Researcher: The starting design is a 66-residue minibinder: MKIDPEKYTDKELREFYMKNKDKLSKEDIKEIYRELKKRSPESARIFSDLVFMTFPPIAKELEKEQ

Its target is an AraC-type arabinose-binding/dimerisation domain-containing protein from Corynebacterium: MSSLDEGIFTLETGLPLSTGVGDLEKNNPAPAGGYSPKRIYDSDKLGVTHVAFDAGIELPEHSAPVPIVVQIAQGAVEFHAGGVVHRLSSGSVLHLGAGVPHSVHSVEPSHVIVTFLK

The two are predicted to dock like this:
């Protein structure tokens, strides 16, 4: 019974990387006074990282060598890039080009999904 | 490297990395990773995932460290 449950989740049938905020929180909870990145998928074409934030936390400026898509699964952040501040909240989606420096400041406890487009 | 990683907490080492990443050599980053790996597999994984977000090629090299 349990082996059938695990054996059906493939790239051909659909591979859940998360089934909702609940399992994001369970597998990578927001640390008190900080942030926690966790890779949830990595292939030749695609990477996916979950970043959990406590309220009022900065992920300092950095860049990725590939384009990214940023999605807010829960919470609210200020996303800083190119001299612009984007206020993102649950359901927001942002696309950023390769090599563009950016930083993230959480307004409240937040769960952010970053997809890397290799 | 200017600091001795053994003297700092996981959080302090991650903050040091983020502040200095443009100045740190590949070997400096590996030295931080080796210290965190001695502490626990989870400490090393968090740092590797942090490096992955900023310099993906080096993160894969860290995962090969024994």
């Amino acid at each position: 019974m349990s082996s059938l449950d695990e054996g059906i989740f493939t790239l051909e049938t659909g591979l859940p990387l998360s089934t909702g905020v609940g399992d994001l929180e369970k597998n990578n909870p927001a640390p008190a006074g900080g942030y926690s990145p966790k890779r949830i998928y990595d292939s030749d074409k695609l990477g996916v990282t979950h970043v959990a934030f406590d309220a009022g936390i900065e992920l300092p400026e950095h860049s990725a060598p590939v384009p990214i898509v940023v999605q807010i699964a829960q919470g609210a952040v200020e996303f800083h890039a190119g001299g612009v501040v984007h206020r993102l909240s649950s359901g927001s989606v942002l696309h950023l080009g390769a090599g563009v420096p950016h930083s993230v400041h959480s307004v409240e406890p937040s769960h952010v999904i970053v997809t890397f487009l290799k | 490297m200017k600091i001795d990683p053994e003297k700092y907490t996981d959080k302090e080492l991650r903050e040091f990395y983020m502040k200095n990443k443009d100045k740190l050599s590949k070997e400096d980053i590996k030295e931080i990773y080796r210290e965190l790996k001695k502490r626990s597999p989870e400490s090393a994984r968090i740092f590797s995932d942090l490096v992955f977000m900023t310099f993906p090629p080096i993160a894969k090299e860290l995962e090969k460290e024994q």

How does the binder sit?

Modeller: The structures and binding changes here are computed predictions, not laboratory measurements. In binder helix 3, Asp49 forms a salt bridge and a backbone hydrogen bond with target Arg39, Leu50 rests on target Tyr35 and Pro37, and Phe52 and Met53 meet target Phe116. In helix 1, Met18 lies against the target loop carrying Pro60 and His62.

Researcher: Is the mutant with Asp49→Asn and Met53→Phe a stronger binder than the start, or a weaker one?

Modeller: Much weaker, by prediction, with no reliable placement on the target. Asparagine lacks the charge that paired with target Arg39, and phenylalanine is bulkier and stiffer than methionine. Either could be responsible.

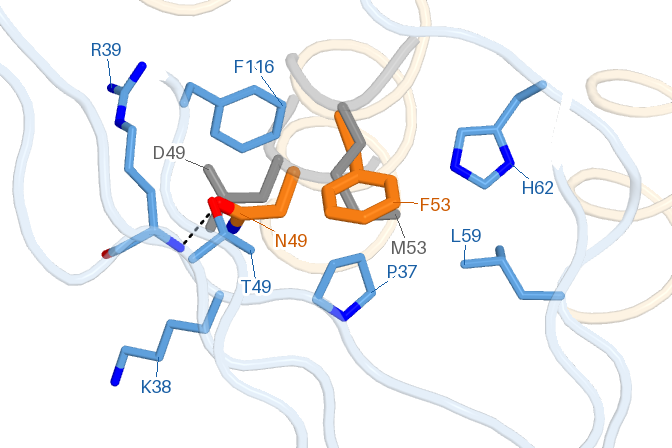
Asp49→Asn and Met53→Phe near target Arg39 and Phe116, with old side chains gray, new ones orange and target residues blue. In every panel, a dashed line is a polar contact in that particular model; the discussion ignores those that don't recur across predictions.

Researcher: Will Ser48→Ala, Phe52→Pro and Thr54→Tyr let the binder engage more strongly?

Modeller: No, far less strongly in the prediction, which finds no convincing pose. Alanine cannot keep serine's side-chain hydrogen bond to target Arg39, and proline removes an aromatic contact while probably distorting helix 3.

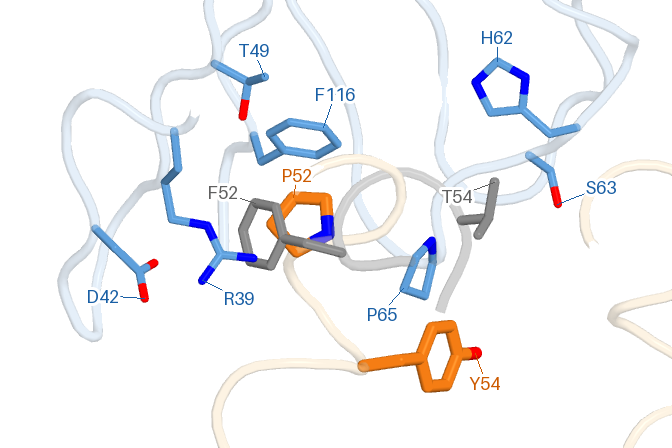
Phe52→Pro and Thr54→Tyr near target Arg39, His62 and Phe116.

Researcher: Should I worry about Lys21→His, Arg45→Lys and Glu63→Asn?

Modeller: No, predicted binding stays about the same. The salt bridge from position 63 to target Arg39 goes, while His21 bonds to the backbone of target Ser63 instead of Glu61. Gains and losses may cancel, and the start remains the best design so far.

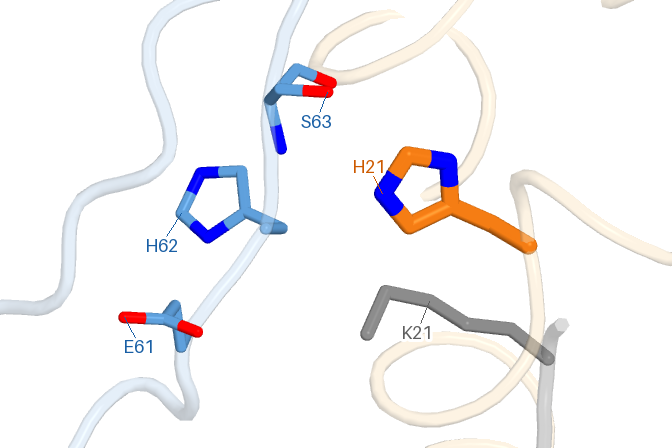
Lys21→His beside target Glu61, His62 and Ser63.

Researcher: Should Ser48→Ala, Leu50→Phe and Met53→Gln leave binding intact, or change it?

Modeller: The expected change is for the worse. Phe50 keeps leucine's partners, but polar Gln53 leaves target Leu59 and Phe116 for Pro37, and Ala48 loses the bond to target Arg39. Both losses may contribute.

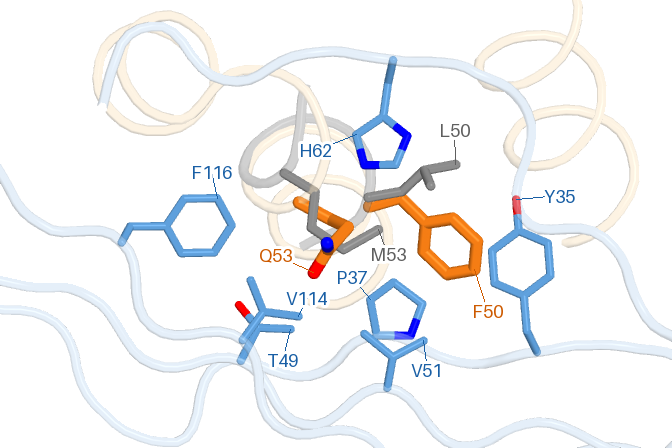
Leu50→Phe and Met53→Gln near target Tyr35, Pro37 and Phe116.

Researcher: How do Ser48→Ala and Asp49→Gln affect the bound state?

Modeller: The modelled complex is destabilised. Gln49 still bonds to the backbone of target Arg39 but cannot form the salt bridge, and serine's bond goes too. That arginine is probably held less well.

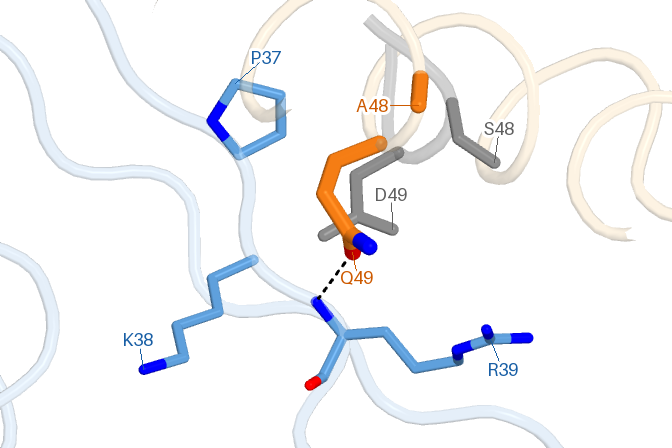
Ser48→Ala and Asp49→Gln beside target Pro37, Lys38 and Arg39.

Researcher: Can I order Met18→Ile with Met53→Tyr without losing binding?

Modeller: No, binding is predicted to drop. Ile18 keeps its partners, and Tyr53 reaches more of the target, hydrogen-bonding to His62. However, binder Lys21 lets go of target Glu61 and His62, so the larger ring may disturb the fit against that loop.

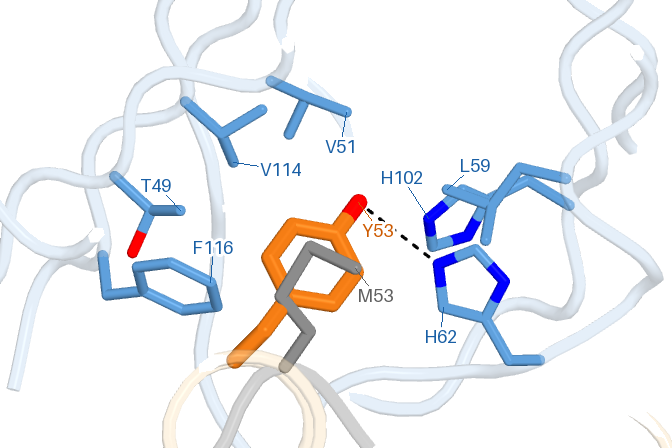
Met53→Tyr among target Leu59, His62 and Phe116.

Researcher: Do Leu50→Thr and Met53→Asn make a stronger binder or a weaker one?

Modeller: A far weaker one, as modelled. Thr50 loses target Tyr35 and only grazes Pro37, while Asn53 trades target Leu59 for Thr49. Smaller polar side chains probably cover this hydrophobic surface poorly.

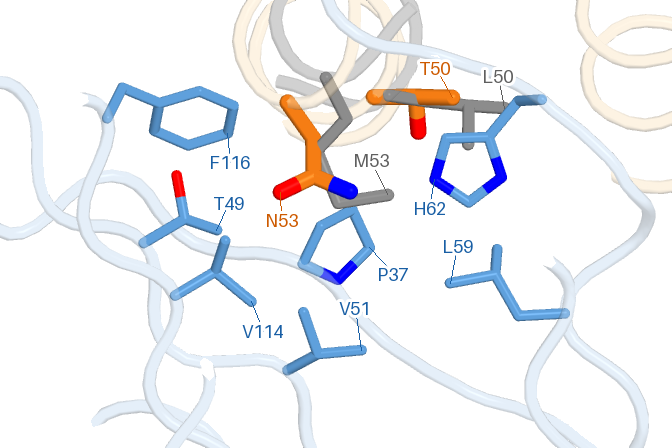
Leu50→Thr and Met53→Asn near target Pro37, Thr49 and Leu59.

Researcher: Will Asp49→Pro and Lys60→Arg tighten binding?

Modeller: No, predicted binding falls sharply, with no trustworthy pose. Proline removes the acid facing target Arg39 and may kink the helix. Arginine retains the positive charge that sat near target Lys118.

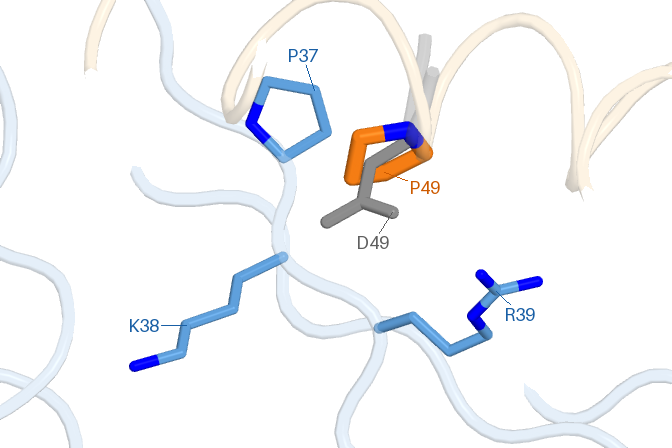
Asp49→Pro beside target Pro37, Lys38 and Arg39.

Researcher: Are Met18→Thr and Arg45→Glu cause for concern?

Modeller: Yes, binding is predicted to worsen greatly, and the binder's position becomes uncertain. Threonine may be too short to cover target Pro60 and His62. Glutamate might suit nearby target Lys38, but cannot donate arginine's hydrogen bond to the backbone of target Pro37.

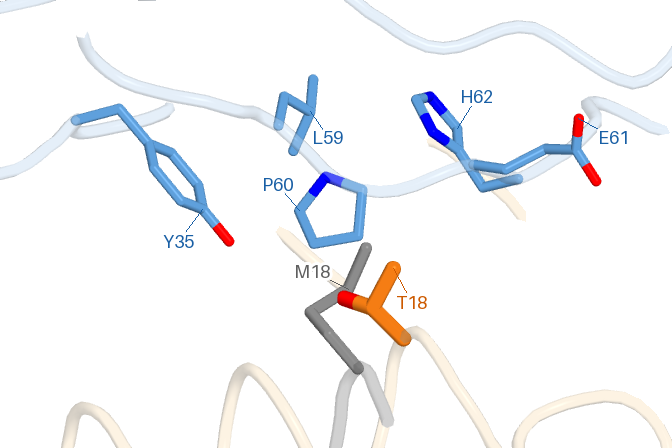
Met18→Thr near target Pro60 and His62.

Researcher: Would Asp49→Arg and Lys60→Ala preserve binding, or change it?

Modeller: Change it, much for the worse, in a prediction with no settled pose. Alanine removes a like charge near target Lys118, but Arg49 would face target Arg39, plausibly turning attraction into repulsion.

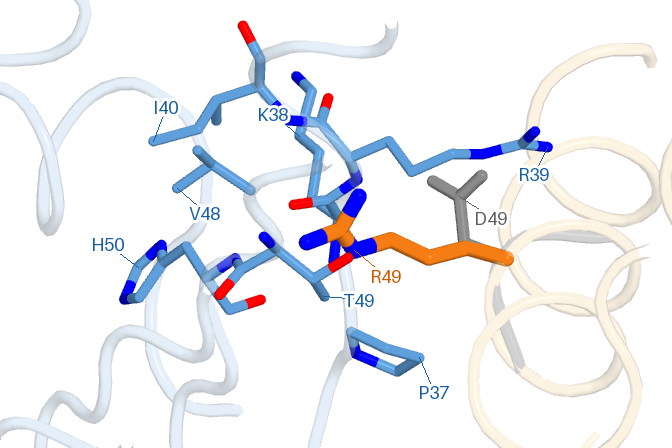
Asp49→Arg, laid onto the earlier design's pose, near target Lys38 and Arg39.

Researcher: What do Ile46→Arg and Phe52→Tyr do to the bound state?

Modeller: They are predicted to stabilise it. Tyr52 keeps the ring's packing and adds hydrogen bonds to target Asp42 and Lys118, while Arg46 only brushes target Tyr35 and Ser36. The hydroxyl may help, though its effect is not isolated. Both edits carry forward.

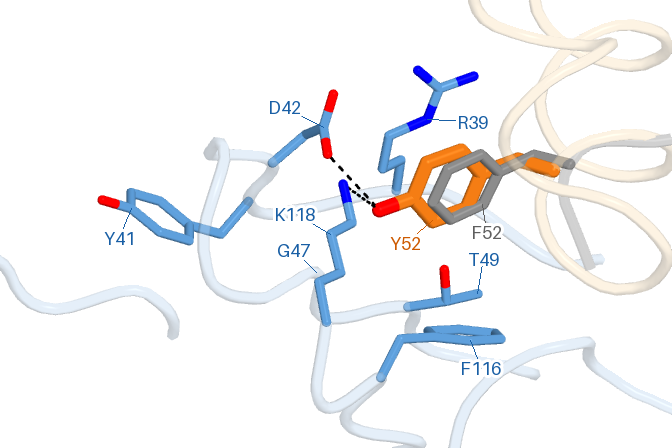
Phe52→Tyr among target Arg39, Asp42, Phe116 and Lys118.

Researcher: Can I safely add Arg14→Gln and Met53→Ser?

Modeller: No, expect a large drop in modelled binding. Met53 lies against target Pro37 and Leu59 in the best design so far, whereas serine hardly reaches the surface, probably leaving a gap. Gln14 merely skims target Tyr35.

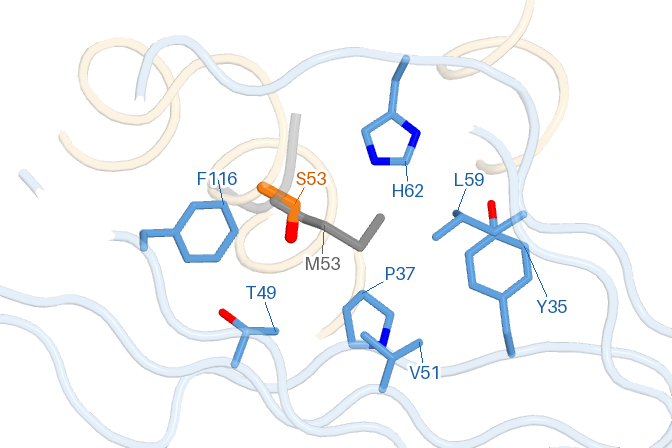
Met53→Ser near target Pro37, Leu59 and Phe116.

Researcher: Is the mutant with Arg14→Gln and Glu15→Asp stronger or weaker than the best design so far?

Modeller: Stronger, by prediction. Neither old residue had a lasting contact. Now Gln14 rests on target Tyr35 and bonds to its backbone, while Asp15 bonds to its side chain and meets target Pro60. This seems to seat helix 1 better, and both edits stay.

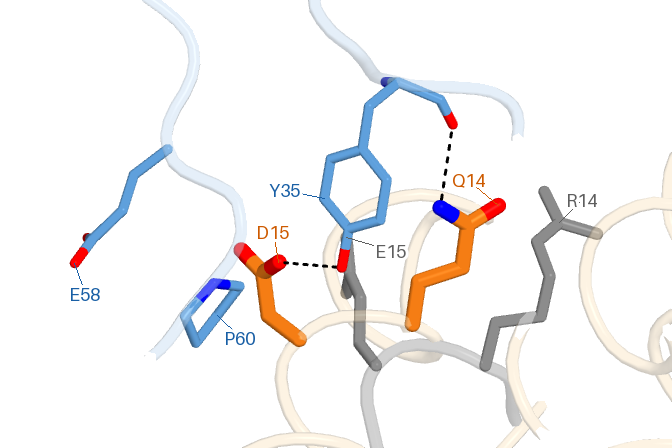
Arg14→Gln and Glu15→Asp beside target Tyr35 and Pro60.

Researcher: Will Phe16→Tyr, Tyr17→Phe and Thr54→Tyr let it engage more strongly?

Modeller: Yes, computed binding improves, and all three are kept. Thr54 only grazed the target, whereas Tyr54 hydrogen-bonds to target His62 and lies against it and Ala64. That reach may explain the gain, although positions 16 and 17, without stable target contacts, could act indirectly.

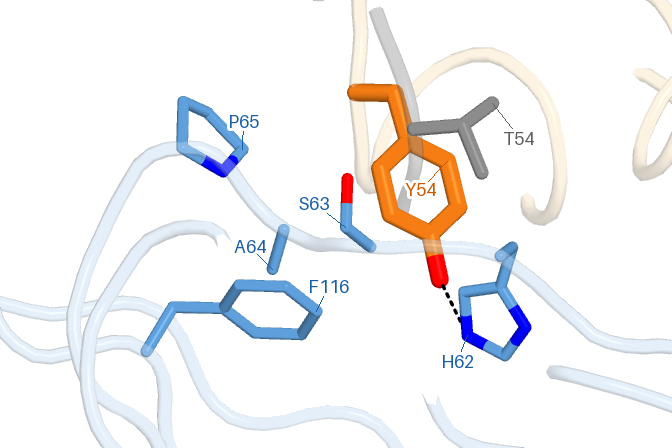
Thr54→Tyr beside target His62 and Ala64.

Researcher: Should Lys11→Arg and Leu50→Tyr worry me?

Modeller: Yes, predicted binding is far worse. Arg11 shifts its backbone partner from target Glu58 to Gly33. Tyr50 gains a bond to target Tyr35, but binder Tyr54 loses its bond to target His62. Extra bulk may unsettle the fit, though the contacts hardly explain so large a drop.

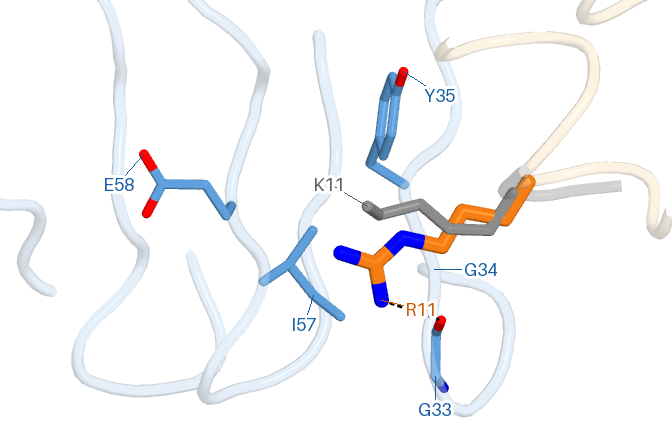
Lys11→Arg near target Gly33, Tyr35 and Glu58.

Researcher: Do Gln14→Phe, Arg45→Leu and Asp49→Gln leave binding intact?

Modeller: They are predicted to weaken it. Phe14 loses the backbone bond to target Tyr35, Leu45 gives up bonds to target Asn28, Ser36 and Pro37, and Gln49 loses the salt bridge to target Arg39. Any of these polar losses could matter.

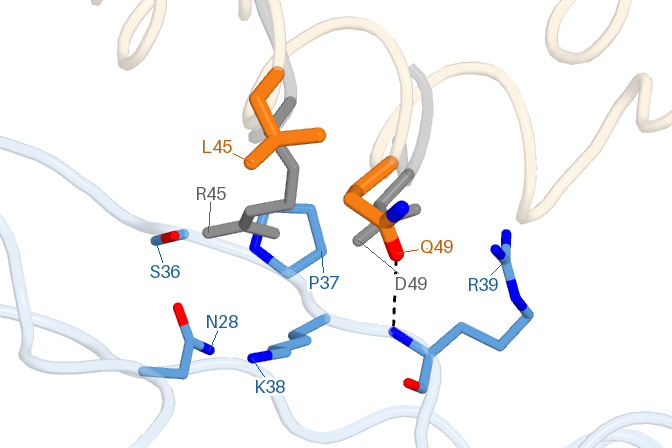
Arg45→Leu and Asp49→Gln near target Asn28, Ser36 and Arg39.

Researcher: How would you characterise the effect of Lys19→Tyr, Glu42→Leu and Asp49→Glu on the bound state?

Modeller: It is destabilised in the prediction. Tyr19 still meets target Pro60 and Glu49 keeps the salt bridge, but Leu42 loses a faint contact and binder Arg45 loses its hydrogen bonds to the target. The longer acid or the removal of Glu42 may displace that arginine.

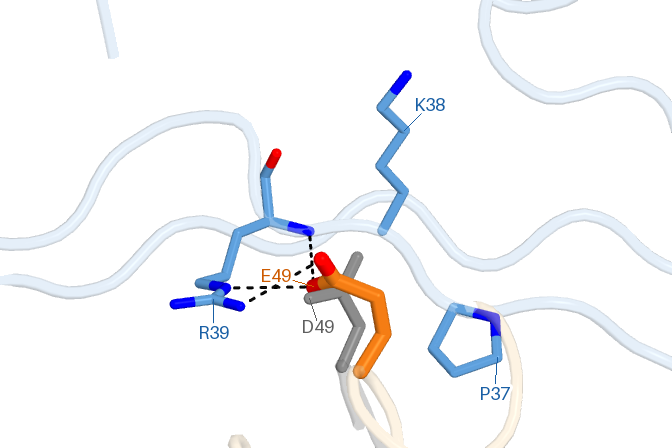
Asp49→Glu beside target Pro37, Lys38 and Arg39.

Researcher: Which design comes out best overall?

Modeller: The one carrying Arg14→Gln, Glu15→Asp, Phe16→Tyr, Tyr17→Phe, Ile46→Arg, Phe52→Tyr and Thr54→Tyr. It is predicted to bind far better than the start, with a confidently modelled interface: MKIDPEKYTDKELQDYFMKNKDKLSKEDIKEIYRELKKRSPESARRFSDLVYMYFPPIAKELEKEQ

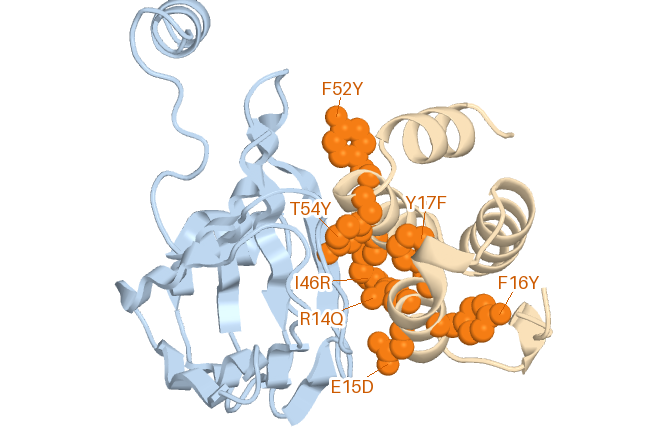
The final complex, with the target pale blue, the binder pale orange and side chains that differ from the start as orange spheres.

Researcher: What does this target want from a binder?

Modeller: The edits came in groups, so individual preferences are inferred. In helix 3, the predictions favor Asp49, a short acid facing target Arg39, and Arg45, a long hydrogen-bond donor reaching target Asn28, Ser36 and Pro37. They favor medium-sized hydrophobic side chains, Leu50 and Met53, over target Pro37 and Phe116, and tyrosines at 52 and 54 that both pack and hydrogen-bond at target Asp42 and His62. In helix 1, they favor polar Gln14 and Asp15 around target Tyr35, with Lys11 alongside and Met18 on the target's Pro60 loop.

They argue against proline in helix 3, replacing Asp49 even with glutamate, and putting polar or aromatic side chains at binder positions 50 and 53, even where a ring adds contacts.